# Nanobody variants against the ankyrin-2 ZU5 domain

A tryptophan on a strand of the human ankyrin-2 ZU5 domain marked this binding site, together with a hydrophobic helix face and several arginines. A series of nanobody (VHH) mutants was ranked against it. All structures and binding effects here are computed predictions, not experimental measurements.

Target sequence: KQDSNLIGPEGGVLSSTVVPQVQAVFPEGALTKRIRVGLQAQPMHSELVKKILGNKATFSPIVTLEPRRRKFHKPITMTIPVPKASSDVMLNGFGGDAPTLRLLCSITGGTTPAQWEDITGTTPLTFVNECVSFTTNVSARFWLIDC

Starting nanobody: QVQLVESGGGLVQPGGSLRLSCAASGFTFSNQLMTWVRQAPGKGPEWIADIIGKSSMGRDDSTKGRFTISRDNAKNTLYLQMTSLKPEDTALYYCTALILGDSPSSEPEFYRGPGTQVTVSS

Structure prediction before any mutation:
């Protein structure tokens, strides 16, 4: 299910009803025209993932921001829940360093399946309240996987 | 049709080496999440390693440093180079792919090949 709203030069916030922790925050000036922006969060069912990859495997929801391949005039902030690679360790994350995650981005749209690029090296991640926030200059699909 | 076909398994002595191959077809191979997973009798699956584009990672401490995942996009082939093999590495080895279609209503789909058997015994 996609959540949508009209977002203009004044900015705004769009949240997923399917995964409420998933948000896109548009600062003032990120868009110069009022457009309909869509946000979709597709949860990864933990039972299926563990059946295929094993008990330690987990993924974040896959998050899609529409229209795809749109460039913003200012970075916007995306928030996505942290994947639970080991529920006790990740949930109790008082360890020294933040969990190691790979942020994947796919800018394909229309006629091709997702094609993931690891953008972790160029996109700092901020960890708050079992979520990760980061900025993006372009609408795309985003996915966090545990290292 | 998405197809994954593993090969390169066999019987090998402890300390030996094998290179597993996974031939992929039916999808755009580059930039997909590809993994190697093994399953020994009576045990659950173990995620050995994954690769996305240029980014790869070992997932299992017991094989870390001994097993290396790689890919050849020109040949649509995923590899697992195994060295210093031990009896506990005996398992059926699968390659997997996760494919997400373009439609907003598409669900992520996991694909897994039939596997290739690796047996390490003296």
């Amino acid at each position: 299910k996609q959540d949508s709203n009209l977002i203009g030069p004044e900015g705004g916030v769009l949240s997923s009803t399917v995964v409420p922790q998933v948000q896109a925050v548009f600062p003032e000036g990120a868009l110069t025209k009022r457009i309909r922006v869509g946000l979709q969060a597709q949860p990864m069912h933990s039972e299926l993932v563990k059946k295929i990859l094993g008990n330690k495997a987990t993924f974040s929801p896959i998050v899609t921001l529409e229209p795809r391949r749109r460039k913003f005039h200012k970075p916007i902030t995306m928030t996505i829940p942290v994947p639970k690679a080991s529920s006790d360790v990740m949930l109790n994350g008082f360890g020294g360093d933040a969990p190691t995650l790979r942020l994947l981005c796919s800018i394909t749209g229309g006629t091709t399946p997702a094609q993931w690029e690891d953008i972790t090296g160029t996109t700092p991640l901020t960890f708050v309240n079992e979520c990760v926030s980061f900025t993006t200059n372009v609408s795309a699909r985003f996915w966090l996987i545990d290292c | 049709q998405v197809q994954l076909v593993e090969s390169g398994g066999g019987l090998v002595q402890p300390g030996g080496s094998l290179r597993l191959s996974c031939a992929a077809s039916g999808f755009t191979f580059s930039n997909q999440l590809m993994t190697w997973v093994r399953q020994a009798p009576g045990k659950g699956p173990e995620w050995i390693a994954d690769i996305i584009g240029k980014s790869s990672m070992g997932r299992d401490d017991s094989t870390k440093g001994r097993f290396t995942i790689s890919r050849d996009n020109a040949k649509n082939t995923l590899y697992l180079q195994m060295t210093s093999l031990k009896p506990e590495d005996t398992a059926l080895y699968y390659c997997t792919a996760l494919i997400l279609g373009d439609s907003p209503s598409s669900e992520p789909e996991f694909y897994r090949g039939p596997g290739t058997q690796v047996t390490v015994s003296s």

Numbering runs sequentially along each chain rather than by an antibody scheme, making that tryptophan target W143. All edits were in the binder, and each mutant was built on and compared with the best design so far, called the parent.

## 1. S55E, L100A, F110W

In the S55E, L100A, F110W mutant, predicted recognition of the target was about the same, and the parent stayed. In CDR2, E55 replaced a hydrogen bond to target D118 with a like-charge pairing. In CDR3, A100 kept only its backbone hydrogen bond to target A114, and W110 lost target M44 and V49. A new salt bridge from binder E46 to target K56 may have compensated.

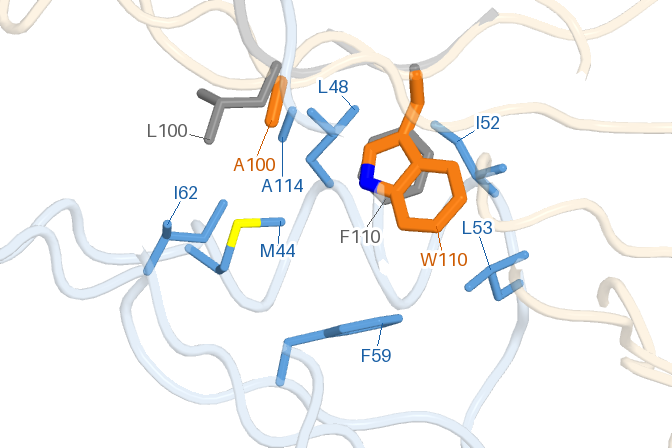
F110W and L100A near target L53, F59, I62 and A114, with old side chains gray, new ones orange and target residues blue. Only one of the repeated predictions is pictured each time, with dashes for its possible hydrogen bonds; only those that persist from model to model count as bonds in the text.

## 2. N31S, L100V, P104V

Next came N31S, L100V and P104V, which slightly helped predicted binding and were carried forward. The shorter, branched V100 still lay against target I62 and A114 but exchanged R141 for W116, perhaps a better hydrophobic match. S31 in CDR1 and V104 in CDR3 preserved backbone hydrogen bonds to target W116 and Q40, respectively. No single edit could be credited.

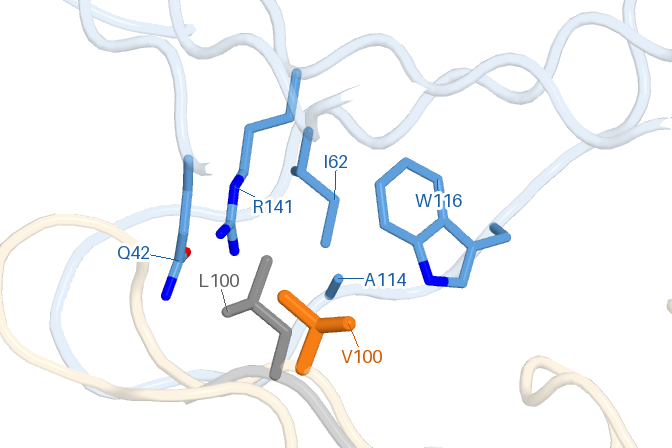
L100V among target I62, A114, W116 and R141.

## 3. V104Q, F110W

In a word, the prediction for V104Q with F110W was neutral, and neither was kept. The Q104 amide added a hydrogen bond to target Q2, while the bulkier W110 again lost target M44 and V49. These effects may have cancelled, or both may have been small.

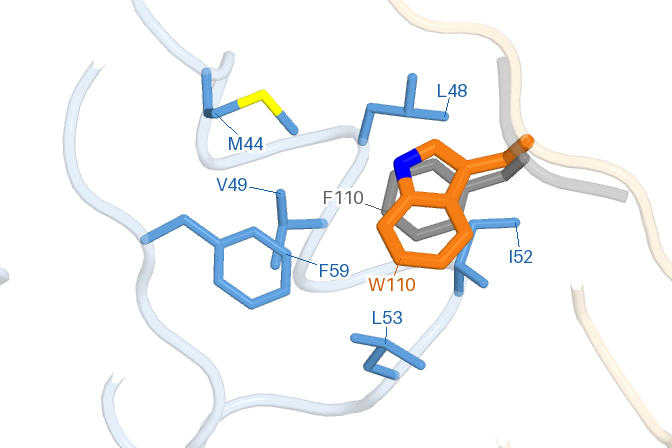
F110W beside target M44, L48, V49, I52, L53 and F59.

## 4. D50E, S103Y

After D50E and S103Y, modelled binding was probably looser, so the parent remained. E50 in CDR2 retained the salt bridge to target R102, and Y103 in CDR3 only grazed target Q42. Binder L33 lost target F59, but the contacts offered no clear explanation.

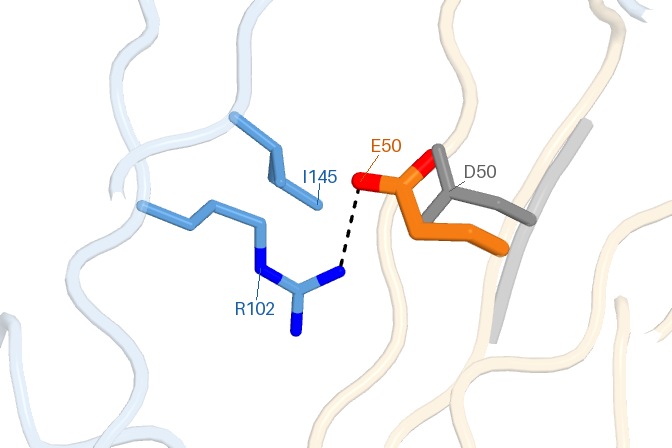
D50E beside target R102 and I145.

## 5. Q32M, S55W, S56Y

With the parent as baseline, Q32M, S55W and S56Y lowered predicted affinity and were dropped. Methionine could not reproduce the hydrogen bond from CDR1 Q32 to the target A114 backbone. W55 rested against target E117 and D118 without serine's hydrogen bond, and Y56 hardly reached target R102. Trading polar bonds for bulk may have been the cost.

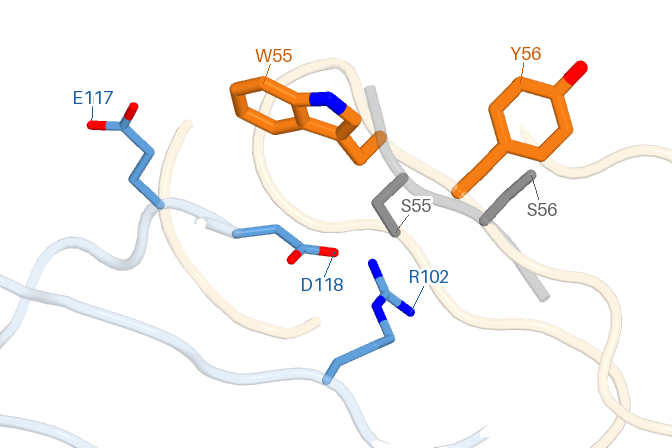
S55W and S56Y near target R102, E117 and D118.

## 6. L98V, V100L

In the L98V, V100L mutant, computed recognition was essentially unchanged, and the parent stood. Within CDR3, the smaller V98 held target W143 but lost M44, while L100 reached target R141 instead of W116. Both positions remained aliphatic, which may explain the tolerance.

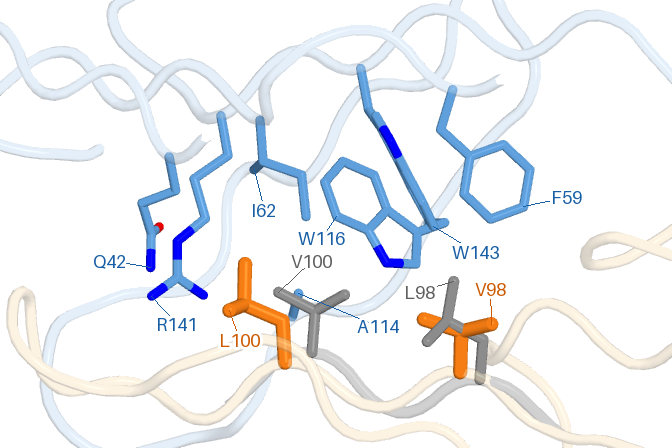
V100L and L98V near target I62, W116, R141 and W143.

## 7. S103Y, F110M

Next came S103Y with F110M, which hurt predicted binding and went no further. Y103 spread across target Q40, T64, E66, R68 and R141, but binder V104 and S106 lost their backbone hydrogen bonds to target Q40 and Q42. Flexible M110 covered only target I52 and L53 of the patch the phenyl ring had occupied. Either loss could have been responsible.

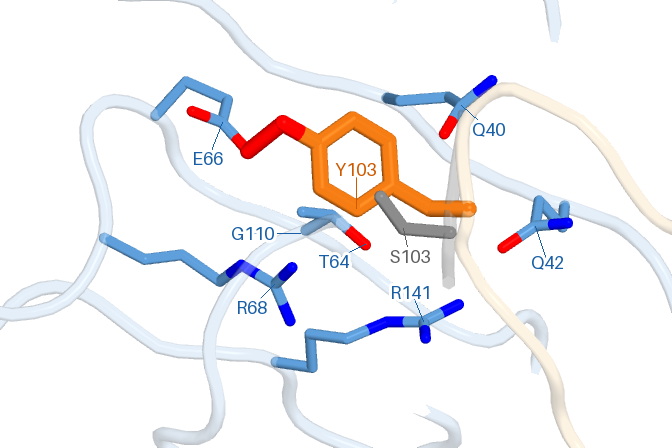
S103Y among target Q40, T64, E66, R68 and R141.

## 8. M57A, L98I

In a word, the prediction for M57A with L98I was better, and this mutant became the parent. I98 stayed on target W143 and exchanged M44 for F59, suggesting that its branched shape suited the aromatic pair. Position 57 in CDR2 only brushed target R102 before and after, although a benefit from trimming it could not be excluded.

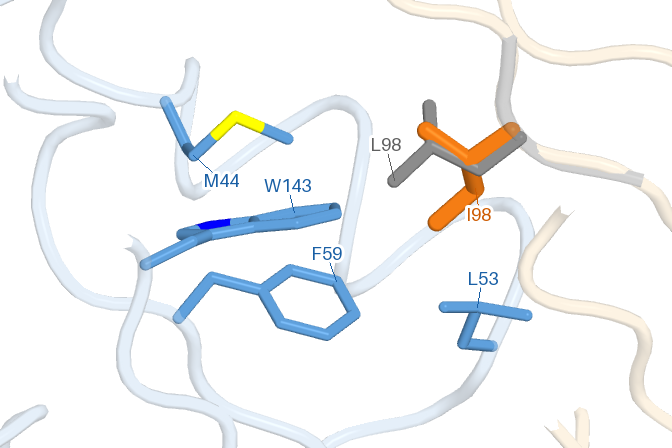
L98I near target M44, L53, F59 and W143.

## 9. S106V, E107P

After S106V and E107P, the nanobody was predicted to bind slightly more tightly, and both CDR3 edits were carried forward. V106 kept the backbone hydrogen bond to target Q42, which binder V104 now also leaned against. P107 gave up a hydrogen bond to target H45 and made no lasting contact. Valine and proline restrict backbone motion, so they may have steadied the loop.

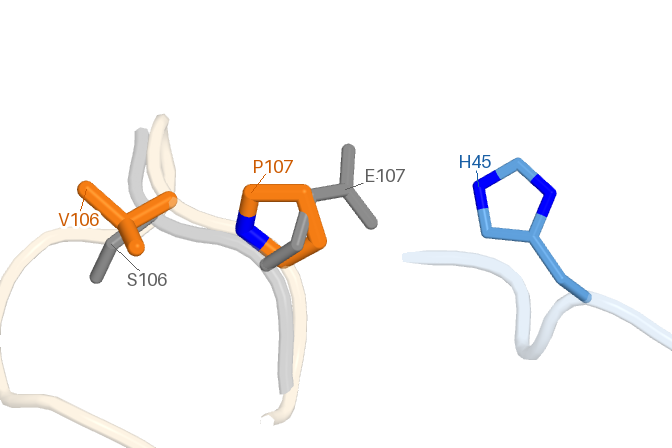
S106V and E107P near target H45.

## 10. S31K, V100L

Relative to the parent, S31K with V100L lowered computed affinity and was set aside. K31 gained a salt bridge to target E117, and L100 added target R141 to its contacts. Elsewhere, binder L33 and V104 lost packing against target F59 and Q42, respectively. The larger side chains may have shifted the fit, but the cause was unclear.

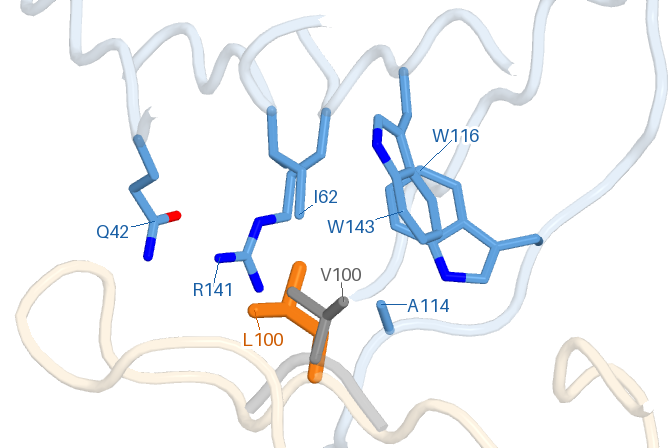
V100L among target I62, A114, W116 and R141.

## 11. S31A, I52V

In the S31A, I52V mutant, predicted recognition was intact but no better, so the parent stayed. A31 kept the backbone hydrogen bond to target W116, which needs no side-chain hydroxyl. V52 in CDR2 still covered target L104 and W116 and added E117, so a smaller hydrophobic residue apparently sufficed.

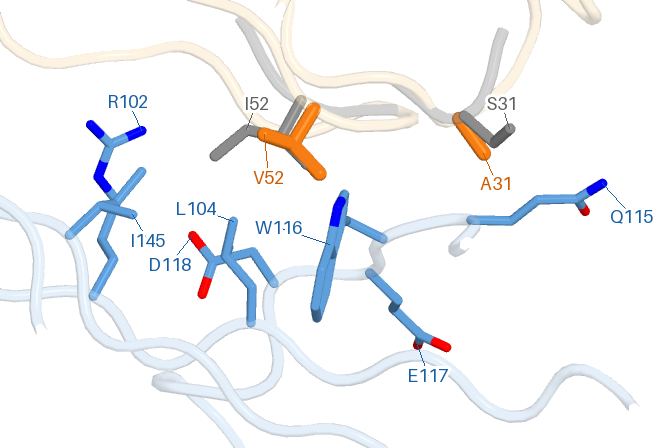
I52V and S31A near target L104, Q115, W116 and E117.

## 12. D50S, V104L

Next came D50S with V104L, which left modelled binding much the same and was not adopted. S50 gave up the salt bridge to target R102, while binder L104 still lay against target Q40 and T64. The bridge seemed dispensable here, though new contacts, including binder I52 against target R102, may have masked its loss.

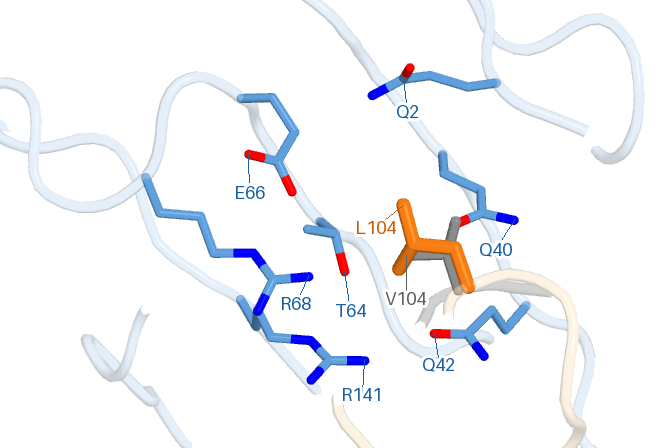
V104L near target Q40, Q42 and T64.

## 13. Q32N, I99L, V104P

In a word, the computed effect of Q32N, I99L and V104P was neutral, and the parent remained. The shorter N32 lost the hydrogen bond to the target A114 backbone, suggesting that this bond alone was not essential. Binder position 99 had no stable contact either way, and P104 reproduced valine's contacts.

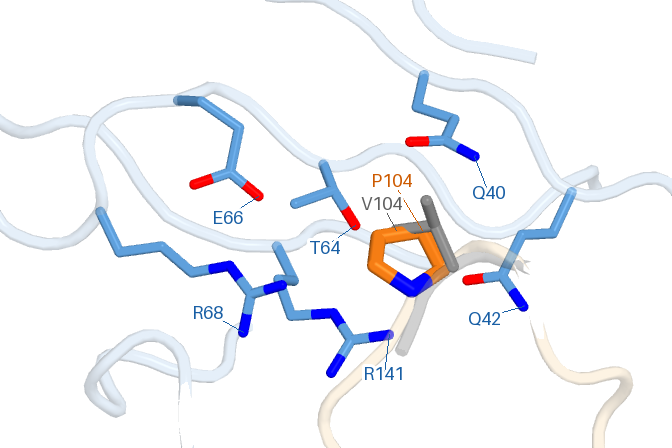
V104P beside target Q40, Q42 and T64.

## 14. S31A, V104P

After S31A and V104P, the nanobody was expected to bind as before, and neither edit was kept. A31 preserved the contacts with target Q115 and W116, while P104 made backbone hydrogen bonds to target Q40 and Q42. Both positions appeared to work largely through their main chain.

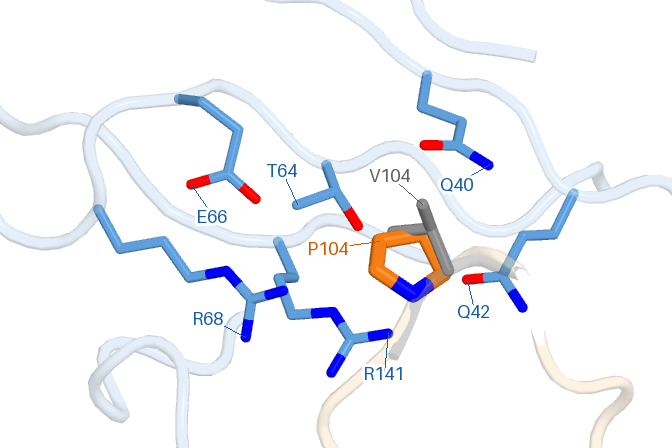
V104P with target Q40, Q42, T64 and R141.

## 15. V104P, P107E, F110L

Against the parent, V104P, P107E and F110L kept predicted affinity near baseline and were not adopted. P104 again sat on target Q40, Q42 and T64, and E107 restored the hydrogen bond to target H45. L110 lost target M44 and V49 but covered L48, I52 and L53, so the helix face apparently did not require an aromatic partner.

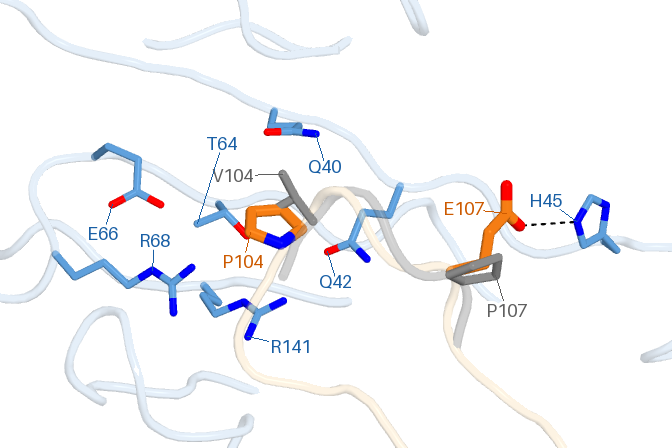
V104P and P107E near target Q40, Q42, H45 and T64.

## 16. V100M, D102L

In the V100M, D102L mutant, predicted recognition was poorer, and the parent stood. Aspartate at this CDR3 position had formed a salt bridge and a backbone hydrogen bond with target R68. Uncharged L102 lost both and lay against target T112 and P113. M100 kept its packing but lost the backbone hydrogen bond to target A114. These polar losses plausibly loosened the loop.

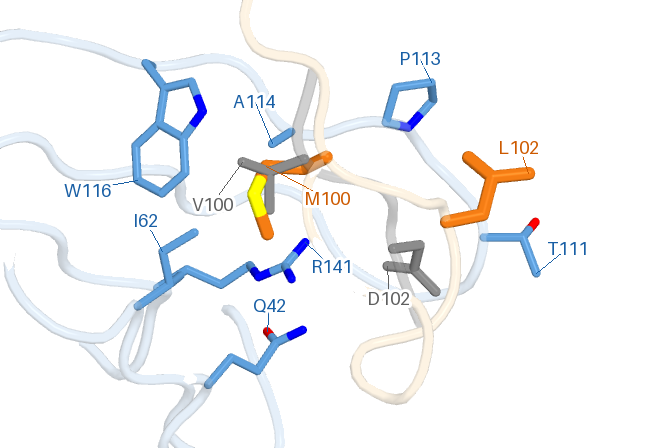
V100M and D102L near target I62, P113, A114 and W116.

## 17. I52E, D102L, V104R

Next came I52E, D102L and V104R, which hurt computed binding and were discarded. E52 left target L104 and brought a negative charge close to target D118. L102 again lost the bonds to target R68, and R104 reached toward target K1 instead of Q42 and T64. Binder S31 also lost its backbone bond to target W116. D102L was a recurring suspect, but was not isolated.

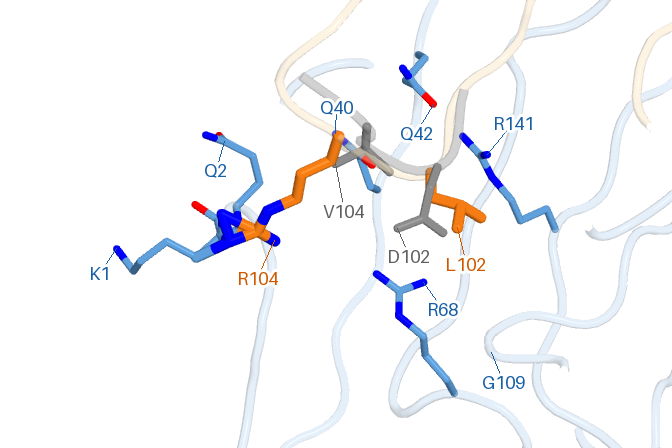
V104R and D102L near target K1, Q40, R68 and R141.

## 18. T35Q, V104N

In a word, the prediction for T35Q with V104N was neutral, and the parent stayed. Position 35 in CDR1 only skimmed target L53 with either side chain. N104 added hydrogen bonds to target Q40, T64 and R141, which perhaps only repaid the cost of removing water from these polar groups.

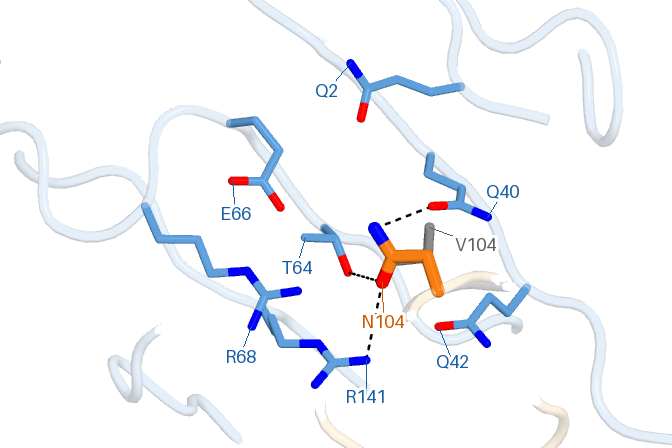
V104N among target Q40, Q42, T64 and R141.

## What the target wanted from a binder

The best design overall was mutant 9, carrying N31S, M57A, L98I, L100V, P104V, S106V and E107P. Its predicted binding was far better than the start's, and its interface was modelled with confidence.

Final nanobody: QVQLVESGGGLVQPGGSLRLSCAASGFTFSSQLMTWVRQAPGKGPEWIADIIGKSSAGRDDSTKGRFTISRDNAKNTLYLQMTSLKPEDTALYYCTAIIVGDSVSVPPEFYRGPGTQVTVSS

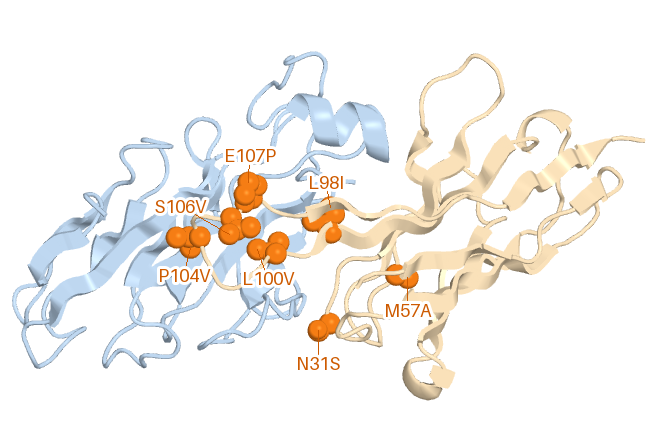
The final complex, with the target pale blue, the binder pale orange and side chains that differ from the start as orange spheres.

The predictions favored compact, branched hydrophobic residues in CDR3: I98 against target F59 and W143, and V100 against target I62, A114 and W116. Binder L33 shared the aromatic patch. The target helix suited phenylalanine at binder position 110, with tryptophan and leucine tolerated, while target L104 and W116 suited isoleucine or valine at binder position 52.

Around this core, the predictions favored keeping binder D102 paired with target R68 and preserving the backbone hydrogen bonds from binder positions 31, 100, 104 and 106. Serine or alanine served at 31, position 104 accepted varied uncharged residues, and V106 with P107 gave a slight edge.

They disfavored mutants with leucine at binder position 102, tyrosine at 103, lysine at 31, an acid at 52, or large aromatics at 55 and 56. Each came with other edits, so the individual warnings remain inferences.